# Side-chain substitutions in a minibinder against a Paenibacillus YorD domain protein

A surface that mixes aromatic and aliphatic side chains with hydroxyls, an imidazole, a carboxylate and exposed backbone poses a double problem: a binder must cover the nonpolar patches without stranding the polar groups. The target here, a bacteriophage SP-beta YorD domain-containing protein from Paenibacillus, presents such a site.

Target sequence, possibly one domain of the protein: MDEIINETESKPPQYYADFDDFGNIVAFYVDEIHGDSIPDTAIPITYGEWQMYLTDTSRYKLDGDTIREKTQEEIDEEIANRPPSPPRKPTETEILGEQLFDTQTELIQTKKENETLGRQLFDLQTDLMLKGVL

Starting design, a helical minibinder of 93 residues: SKKMIAKIAFAEIEKGAKLLEKEKDEESLDILQEIIEENLDDLGKLSPELKENADKVLEFIKKALANYYDPRSDMIAANAKADYVILLLKRMQ

Backbone model:
Amino acid sequence: MDEIINETESKPPQYYADFDDFGNIVAFYVDEIHGDSIPDTAIPITYGEWQMYLTDTSRYKLDGDTIREKTQEEIDEEIANRPPSPPRKPTETEILGEQLFDTQTELIQTKKENETLGRQLFDLQTDLMLKGVL
Amino acid sequence: SKKMIAKIAFAEIEKGAKLLEKEKDEESLDILQEIIEENLDDLGKLSPELKENADKVLEFIKKALANYYDPRSDMIAANAKADYVILLLKRMQ
Repeated sequence: MDEIINETESKPPQYYADFDDFGNIVAFYVDEIHGDSIPDTAIPITYGEWQMYLTDTSRYKLDGDTIREKTQEEIDEEIANRPPSPPRKPTETEILGEQLFDTQTELIQTKKENETLGRQLFDLQTDLMLKGVL
Repeated sequence: SKKMIAKIAFAEIEKGAKLLEKEKDEESLDILQEIIEENLDDLGKLSPELKENADKVLEFIKKALANYYDPRSDMIAANAKADYVILLLKRMQ
């Protein structure tokens, strides 16, 4: 989301995704941070792909040489084969975190709407500047 | 002076970034967030661009922290976001 790093005249970072034997994402890497520690098996990805995969890493898999969304059947099979979670006794931090999560979910939706409006305003302002109105 | 204020601000931020590199956890992100927030006005006095970049880092820290607050947290995404915060700070310097 930081255009300065990924769209500037400086060299953009190179992102990578790594996978297990079942094709599930297990880690992400960046050349500038991880350097020679990046496994040879890691797949280079774009910044846009990196952003997309981070929204729900369990949604994607490696199929041959290509990263794709899992089908609904694949997702349903994973859920059906997943062992049941043990009951959790929430700590005070987890209770407060759950309350914060609910508030932040609503904030994220509002922020997404504001970002859309901001892009529309930026595009309009840029167009007006190019036409000499501003 | 502005040079001394800048040196103090960057030194504190660098300490926070090194802590995040080492720990990659909620506490290190919280500490870094507080450090950046406390120095934000001083960074703005140096450069409006620098304050803008620091504000963008703060926004991304909040996104990374949201992963730790989620009881169904995706730790792969949380670790990647922590790495991205470190990247942003390296490039800001």

All structures and changes in binding described here come from computation, not experiment.

The starting design engages the target mainly through helix 4. Each new design is made from the current lead, the best so far, and compared with it. Substitutions always refer to the binder.

## Lys45→Ala

Lys45→Ala leaves predicted binding about the same. The pose shifts, but neither the long cationic side chain nor the methyl group at this helix 2 position keeps contact with the target. The starting design remains the current lead.

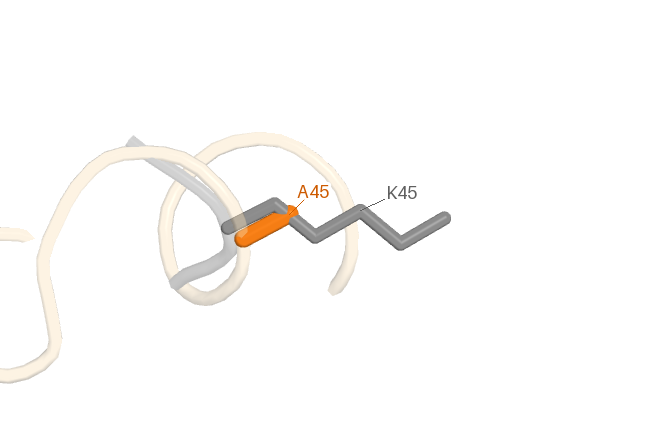
Lys45→Ala, with the old binder overlaid on the new pose, the old side chain gray and the new one orange; target residues, blue in other close-ups, are too distant to draw. Throughout, dashed lines are the polar contacts of just the one model drawn; the text goes by what most predictions agree on, which may be fewer bonds.

## Tyr84→Pro

Tyr84→Pro is predicted to impair binding severely. In helix 4, the tyrosine lies against target Tyr47 and Trp50 and hydrogen-bonds to the backbone of target Asp2; with proline, the binder cannot be placed reliably. Proline lacks the amide hydrogen needed within a helix, so it probably distorts the main binding element as well as removing the aromatic ring. It is discarded.

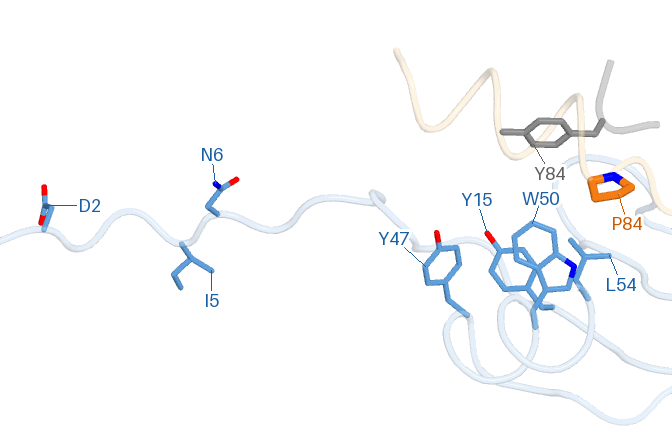
Tyr84→Pro, with target residues including Asp2, Tyr15, Tyr47 and Trp50.

## Lys63→Arg + Asp70→Glu

This pair gives a poorer predicted binder and is dropped. In helix 3, Lys63 grazes target Met1, whereas arginine grazes target Glu3. Loop position 70 has no lasting contact with either acid in place. Although both charges are preserved, the pose moves and binder Ile76 loses target Ala27, which only weakly accounts for the decline.

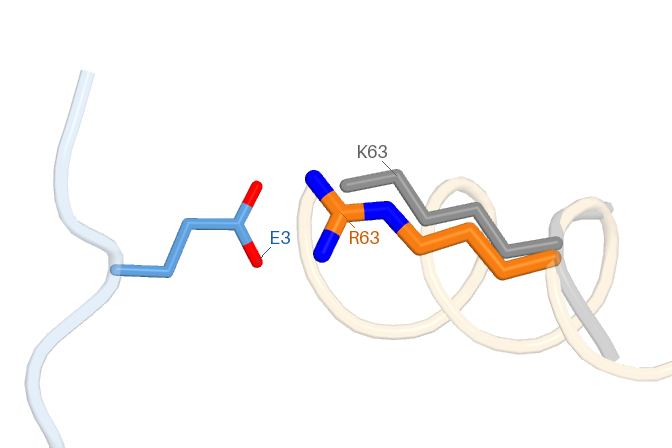
Lys63→Arg near target Glu3, with the old binder overlaid on the new pose.

## Glu23→Tyr + Asp25→Pro + Ile86→Leu

Together, these substitutions are predicted to improve binding. Loop residue 23, previously free of the target, now brushes target Gly97 and Leu100. Position 25 stays out of contact, and Leu86 in helix 4 rests against target Ile33 as isoleucine did. The pose shifts and binder Ile76 again loses target Ala27, so that contact appears dispensable.

Proline may stiffen the start of helix 2, where its missing amide hydrogen costs little, but the gain cannot be assigned to any one substitution. All three pass into the current lead.

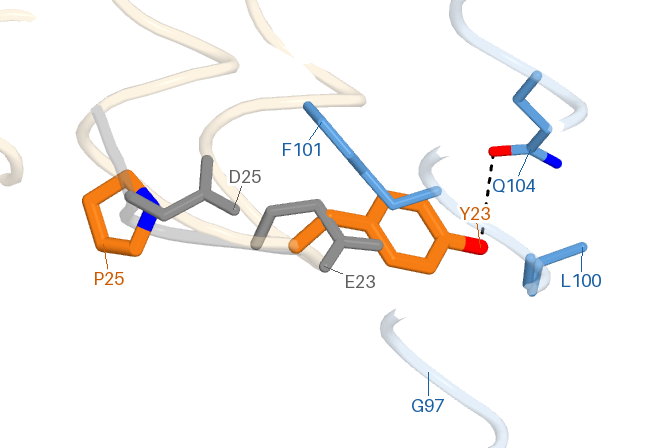
Glu23→Tyr + Asp25→Pro with target Gly97, Leu100, Phe101 and Gln104, the old binder overlaid on the new pose.

## Ile76→Ala + Asp83→Glu

By the model, this design is much less likely to bind. Both positions lie in helix 4, where Ile76 nestles against target Ile25, Val26, Phe28 and Thr57, and Asp83 hydrogen-bonds to target His34. The variant has no dependable placement. Alanine removes nonpolar bulk and glutamate pushes the carboxylate one methylene farther out, so either could be responsible. Neither is kept.

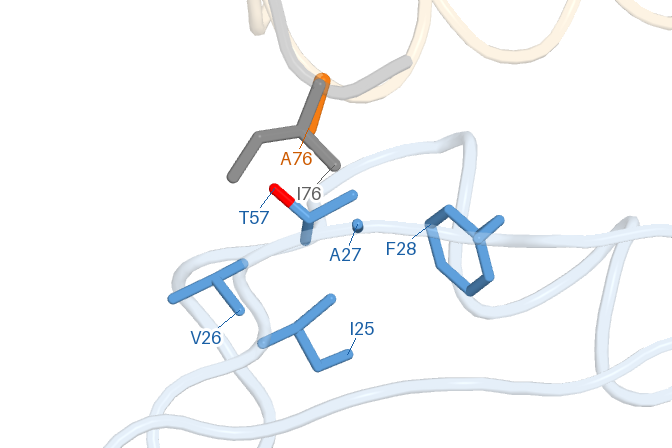
Ile76→Ala overlaid on the earlier pose, with target Ile25, Val26, Ala27, Phe28 and Thr57.

## Lys2→Arg + Leu65→Lys

The result is a poorer predicted binder, and the current lead stands. Neither position 2 in helix 1 nor position 65 in helix 3 holds the target, before or after. Elsewhere, binder Glu34 gains a salt bridge to target Lys112, while binder Lys90 loses its packing against target Glu32. These contacts do not clearly explain the outcome.

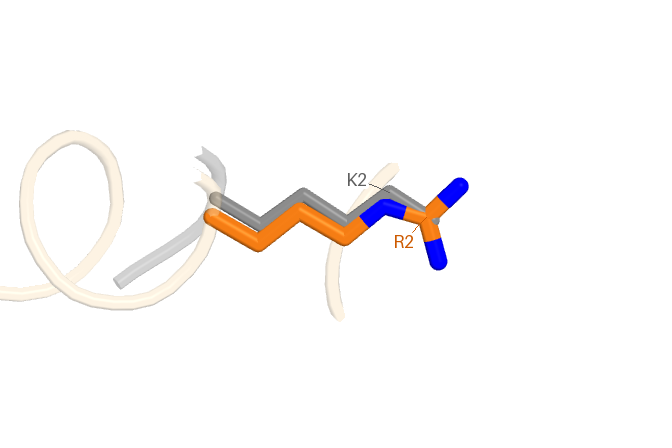
Lys2→Arg, with the old binder overlaid on the new pose and no target residue near enough to draw.

## Tyr84→Glu

Tyr84→Glu yields a better predicted binder. In the current lead, the tyrosine touches target Glu3, Ile5, Tyr15, Tyr47 and Trp50 without a hydrogen bond. Glutamate retains contact with target Trp50 and forms a hydrogen bond to target Tyr15, suggesting that a well-placed acceptor is worth more here than broad aromatic contact.

The pose also adjusts: binder Phe10 meets target Ile33, binder Phe60 meets target Leu54, and binder Asp74 gives up its hydrogen bonds and packing with target Thr57. Glu84 is carried forward.

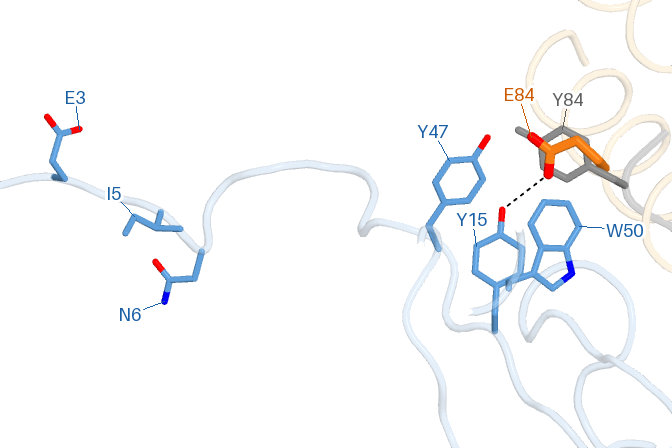
Tyr84→Glu among target Glu3, Ile5, Asn6, Tyr15, Tyr47 and Trp50.

## Glu21→Asp + Glu27→Asp + Ala80→Tyr

This combination is predicted to impair binding greatly and is rejected. Beforehand, Glu21 in helix 1 skims target Tyr29 and His34, Glu27 in helix 2 sits near the like-charged target Glu98, and Ala80 in helix 4 fits against target Phe28, Trp50 and Leu54. Afterward, no trustworthy complex emerges. A tyrosine crowding the space that suits a methyl group is a plausible cause, though it is not tested alone.

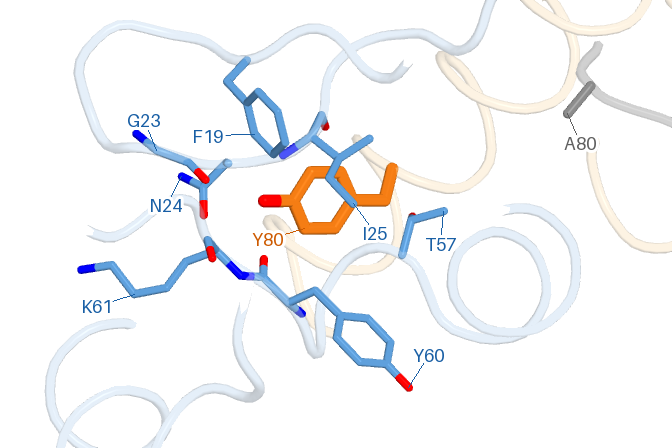
Ala80→Tyr overlaid on the earlier pose, with target residues including Phe19, Ile25, Thr57 and Tyr60.

## Lys15→Arg + Leu19→Ile + Glu26→Leu

The model finds this design about as likely to bind as the current lead. In a shifted pose, helix 1 positions 15 and 19 go from no regular contact to faint contact with target Asp102 and Glu98, respectively. In helix 2, position 26 trades a light touch on target Arg88 for packing against target Pro87. These contacts lie outside the main site, and the substitutions are not retained.

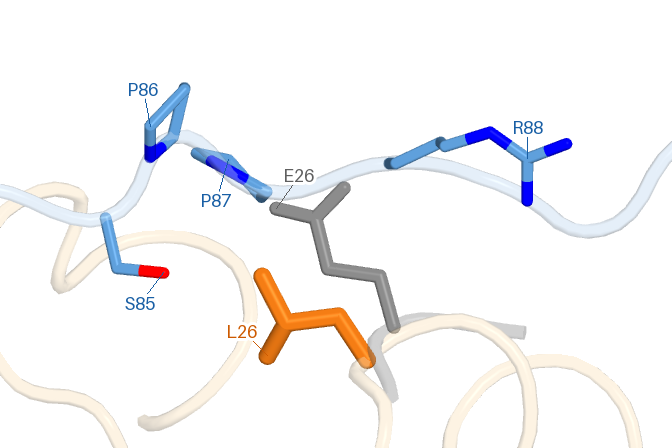
Glu26→Leu beside target Ser85, Pro86, Pro87 and Arg88, with the old binder overlaid on the new pose.

## Met4→Glu + Asn79→Lys + Glu84→Leu

With these substitutions, the design is less likely to bind, by the model. Position 4 in helix 1 remains off the interface. In helix 4, Lys79 adds hydrogen bonds, which asparagine lacked, to target His34 and the target Phe28 backbone. Leu84, however, cannot hydrogen-bond to target Tyr15 and only just reaches target Trp50.

As the pose moves, binder Lys90 gains target Ile33 and binder Phe60 loses target Leu54. The decline is consistent with a useful role for Glu84, without isolating it. The current lead is unchanged.

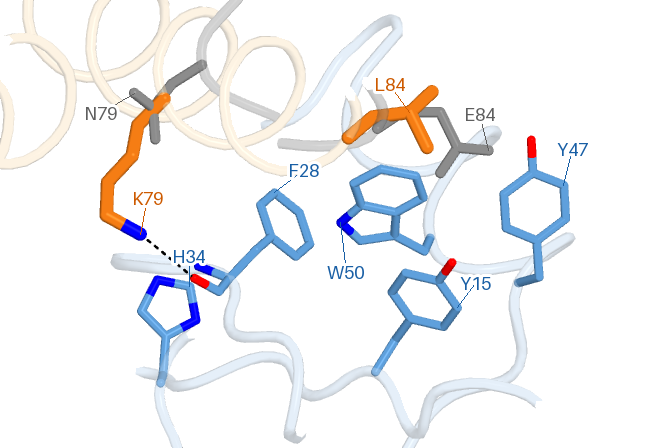
Asn79→Lys + Glu84→Leu with target Tyr15, Phe28, His34, Tyr47 and Trp50.

## Pro25→Asn

Pro25→Asn makes a far poorer predicted binder. Unlike proline, asparagine contacts target Ile95. In the altered pose, binder Tyr23 and Asp74 hydrogen-bond to target Asp102 and Thr57, respectively, and binder Ile76 gains target Ile25. Meanwhile, binder Phe10 and Phe60 leave target Ile33 and Leu54.

Since proline makes no persistent contact itself, its benefit is probably indirect, perhaps through restraining the backbone at the start of helix 2. Pro25 stays.

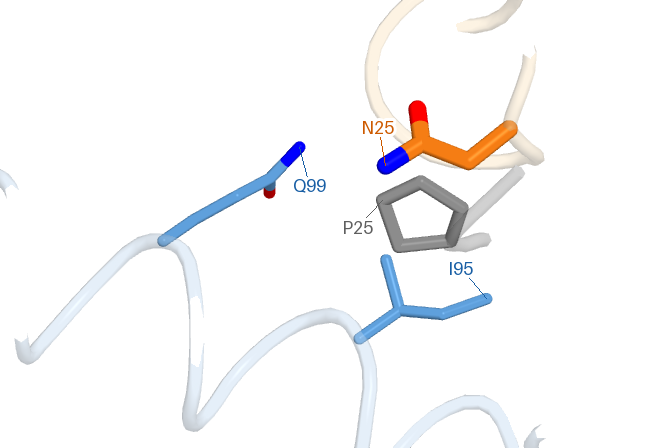
Pro25→Asn near target Ile95 and Gln99, with the old binder overlaid on the new pose.

## Phe10→Leu + Glu21→Arg + Leu87→Phe

Predicted binding is essentially unchanged, so the set is not adopted. In helix 1, position 10 loses target Ile33, while Arg21 replaces glutamate's marginal contacts with packing against target Tyr29 and hydrogen bonds to target His34 and the target Phe28 backbone. In helix 4, Phe87 covers target Pro13, Glu32 and Ile33, as leucine does.

The shifted pose also brings binder Glu12 and Lys15 onto target Ile108, and binder Leu19 onto target Phe101. Gains and losses may cancel, or the added contacts may be worth little.

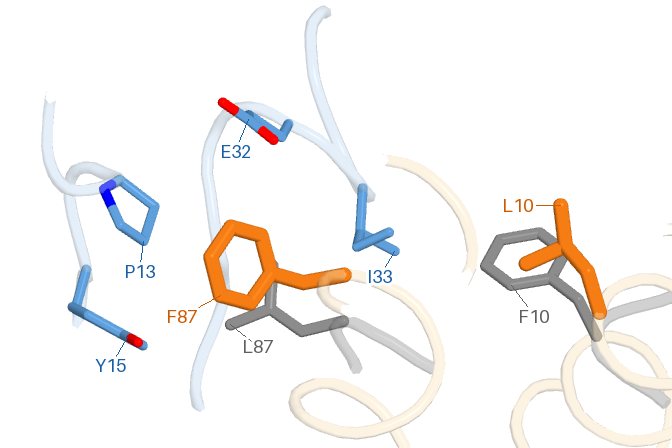
Phe10→Leu + Leu87→Phe with target Pro13, Tyr15, Glu32 and Ile33.

## Tyr69→Pro + Lys81→Tyr

By the model, this pair makes the design more likely to bind. In helix 4, Lys81 scarcely reaches target Trp50, whereas Tyr81 lies against both Trp50 and Leu54 of the target. Loop residue 69 gives up slight contacts with target Arg82 and Ser85. The pose shifts, and binder Phe10 and Phe60 release target Ile33 and Leu54, so those contacts seem not to be essential.

An aromatic ring plausibly suits this nonpolar patch better than a charged chain, although loop stiffening by proline may also contribute. Both substitutions enter the current lead.

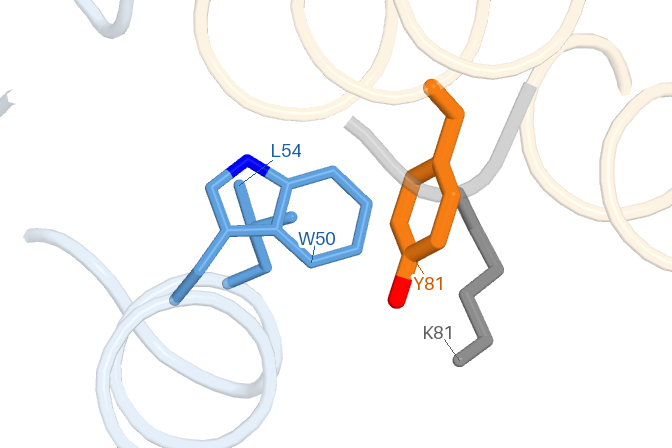
Lys81→Tyr with target Trp50 and Leu54.

## Glu26→Asp + Asp30→Tyr

This design is neither a better nor a poorer predicted binder. Both helix 2 positions lack sustained target contact, before and after. A change in pose brings binder Ile31 against target Phe101 with no evident benefit, and the pair is set aside.

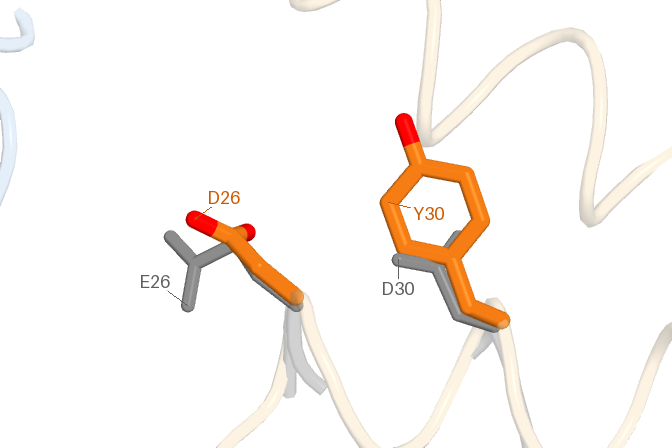
Glu26→Asp + Asp30→Tyr, with the old binder overlaid on the new pose and no target residue within drawing range.

## Ile36→Val + Leu65→Lys + Ser73→Gly

These substitutions have little net effect on predicted binding and are not kept. Positions 36 in helix 2 and 65 in helix 3 remain off the interface. In helix 4, Ser73 hydrogen-bonds to the backbone of target Ser58, whereas glycine merely brushes target Thr57 and Ser58. The new pose may compensate, as binder Phe10 regains target Ile33 and binder Lys24 hydrogen-bonds to the target Val26 backbone.

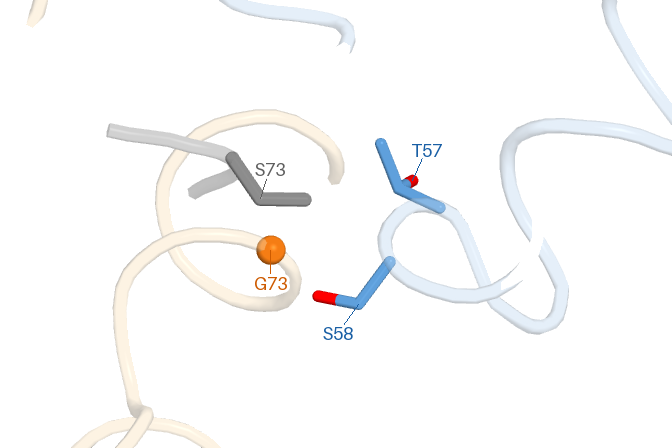
Ser73→Gly beside target Thr57 and Ser58.

## Ser73→Arg + Tyr81→His + Leu86→Phe

Changing these helix 4 residues is predicted to impair binding sharply. Arg73 touches and hydrogen-bonds to target Ser58, but loses serine's bond to that residue's backbone and brings positive charge near target Arg82. His81 keeps target Leu54 but loses target Trp50. Phe86 meets target Ile33 as leucine does, and in the shifted pose binder Arg91 adds packing against target Glu32.

Charge repulsion and reduced aromatic coverage are both credible causes that this design cannot separate. The current lead stands.

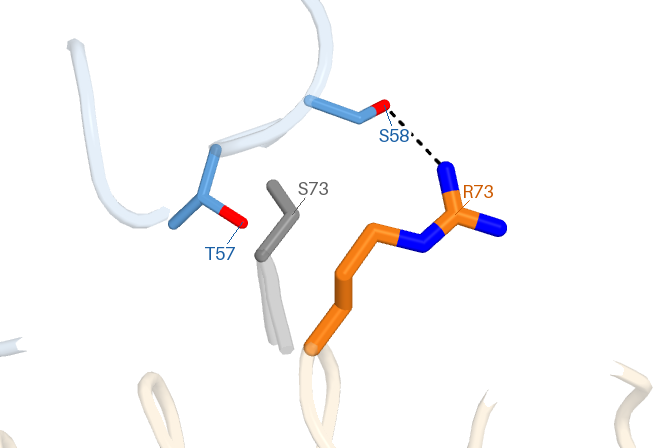
Ser73→Arg beside target Thr57 and Ser58.

## The final design and the target's preferences

The best design overall carries Glu23→Tyr + Asp25→Pro + Tyr69→Pro + Lys81→Tyr + Tyr84→Glu + Ile86→Leu. It is a far better predicted binder than the starting design, and its interface is modelled with confidence.

Final sequence: SKKMIAKIAFAEIEKGAKLLEKYKPEESLDILQEIIEENLDDLGKLSPELKENADKVLEFIKKALANYPDPRSDMIAANAYADEVLLLLKRMQ

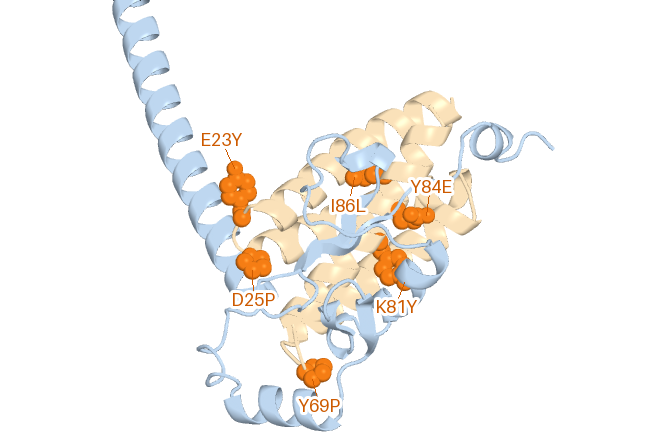
The whole final complex, with the target pale blue, the binder pale orange and side chains that differ from the start as orange spheres.

The predictions favor an interface carried by binder helix 4. Its nonpolar center places Ile76 against target Val26 and Phe28, a small Ala80 against target Phe28, Trp50 and Leu54, and an aromatic Tyr81 over target Trp50 and Leu54. Farther along, binder Leu86 and Leu87 cover target Ile33, with Leu87 also reaching target Pro13 and Glu32; phenylalanine appears tolerable at 87. These preferences are inferred from contacts and combined substitutions.

Around that center, the model favors matched polar groups. Binder Glu84 hydrogen-bonds to target Tyr15 and is preferred to tyrosine in a direct comparison, while binder Asp83 pairs with target His34. Binder Arg91 forms a salt bridge with target Glu32, and binder Ser73, Lys90 and Arg91 bond to the target backbone at Ser58, Glu32 and Lys11, respectively. Away from the interface, proline is strongly preferred to asparagine at binder position 25.

The predictions argue against proline within the binding helix at 84. More tentatively, they disfavor bulk at binder position 80, a smaller side chain at 76 or 81, a longer acid at 83, leucine at 84 and positive charge at 73. Extra contacts outside the main site bring no reliable predicted gain.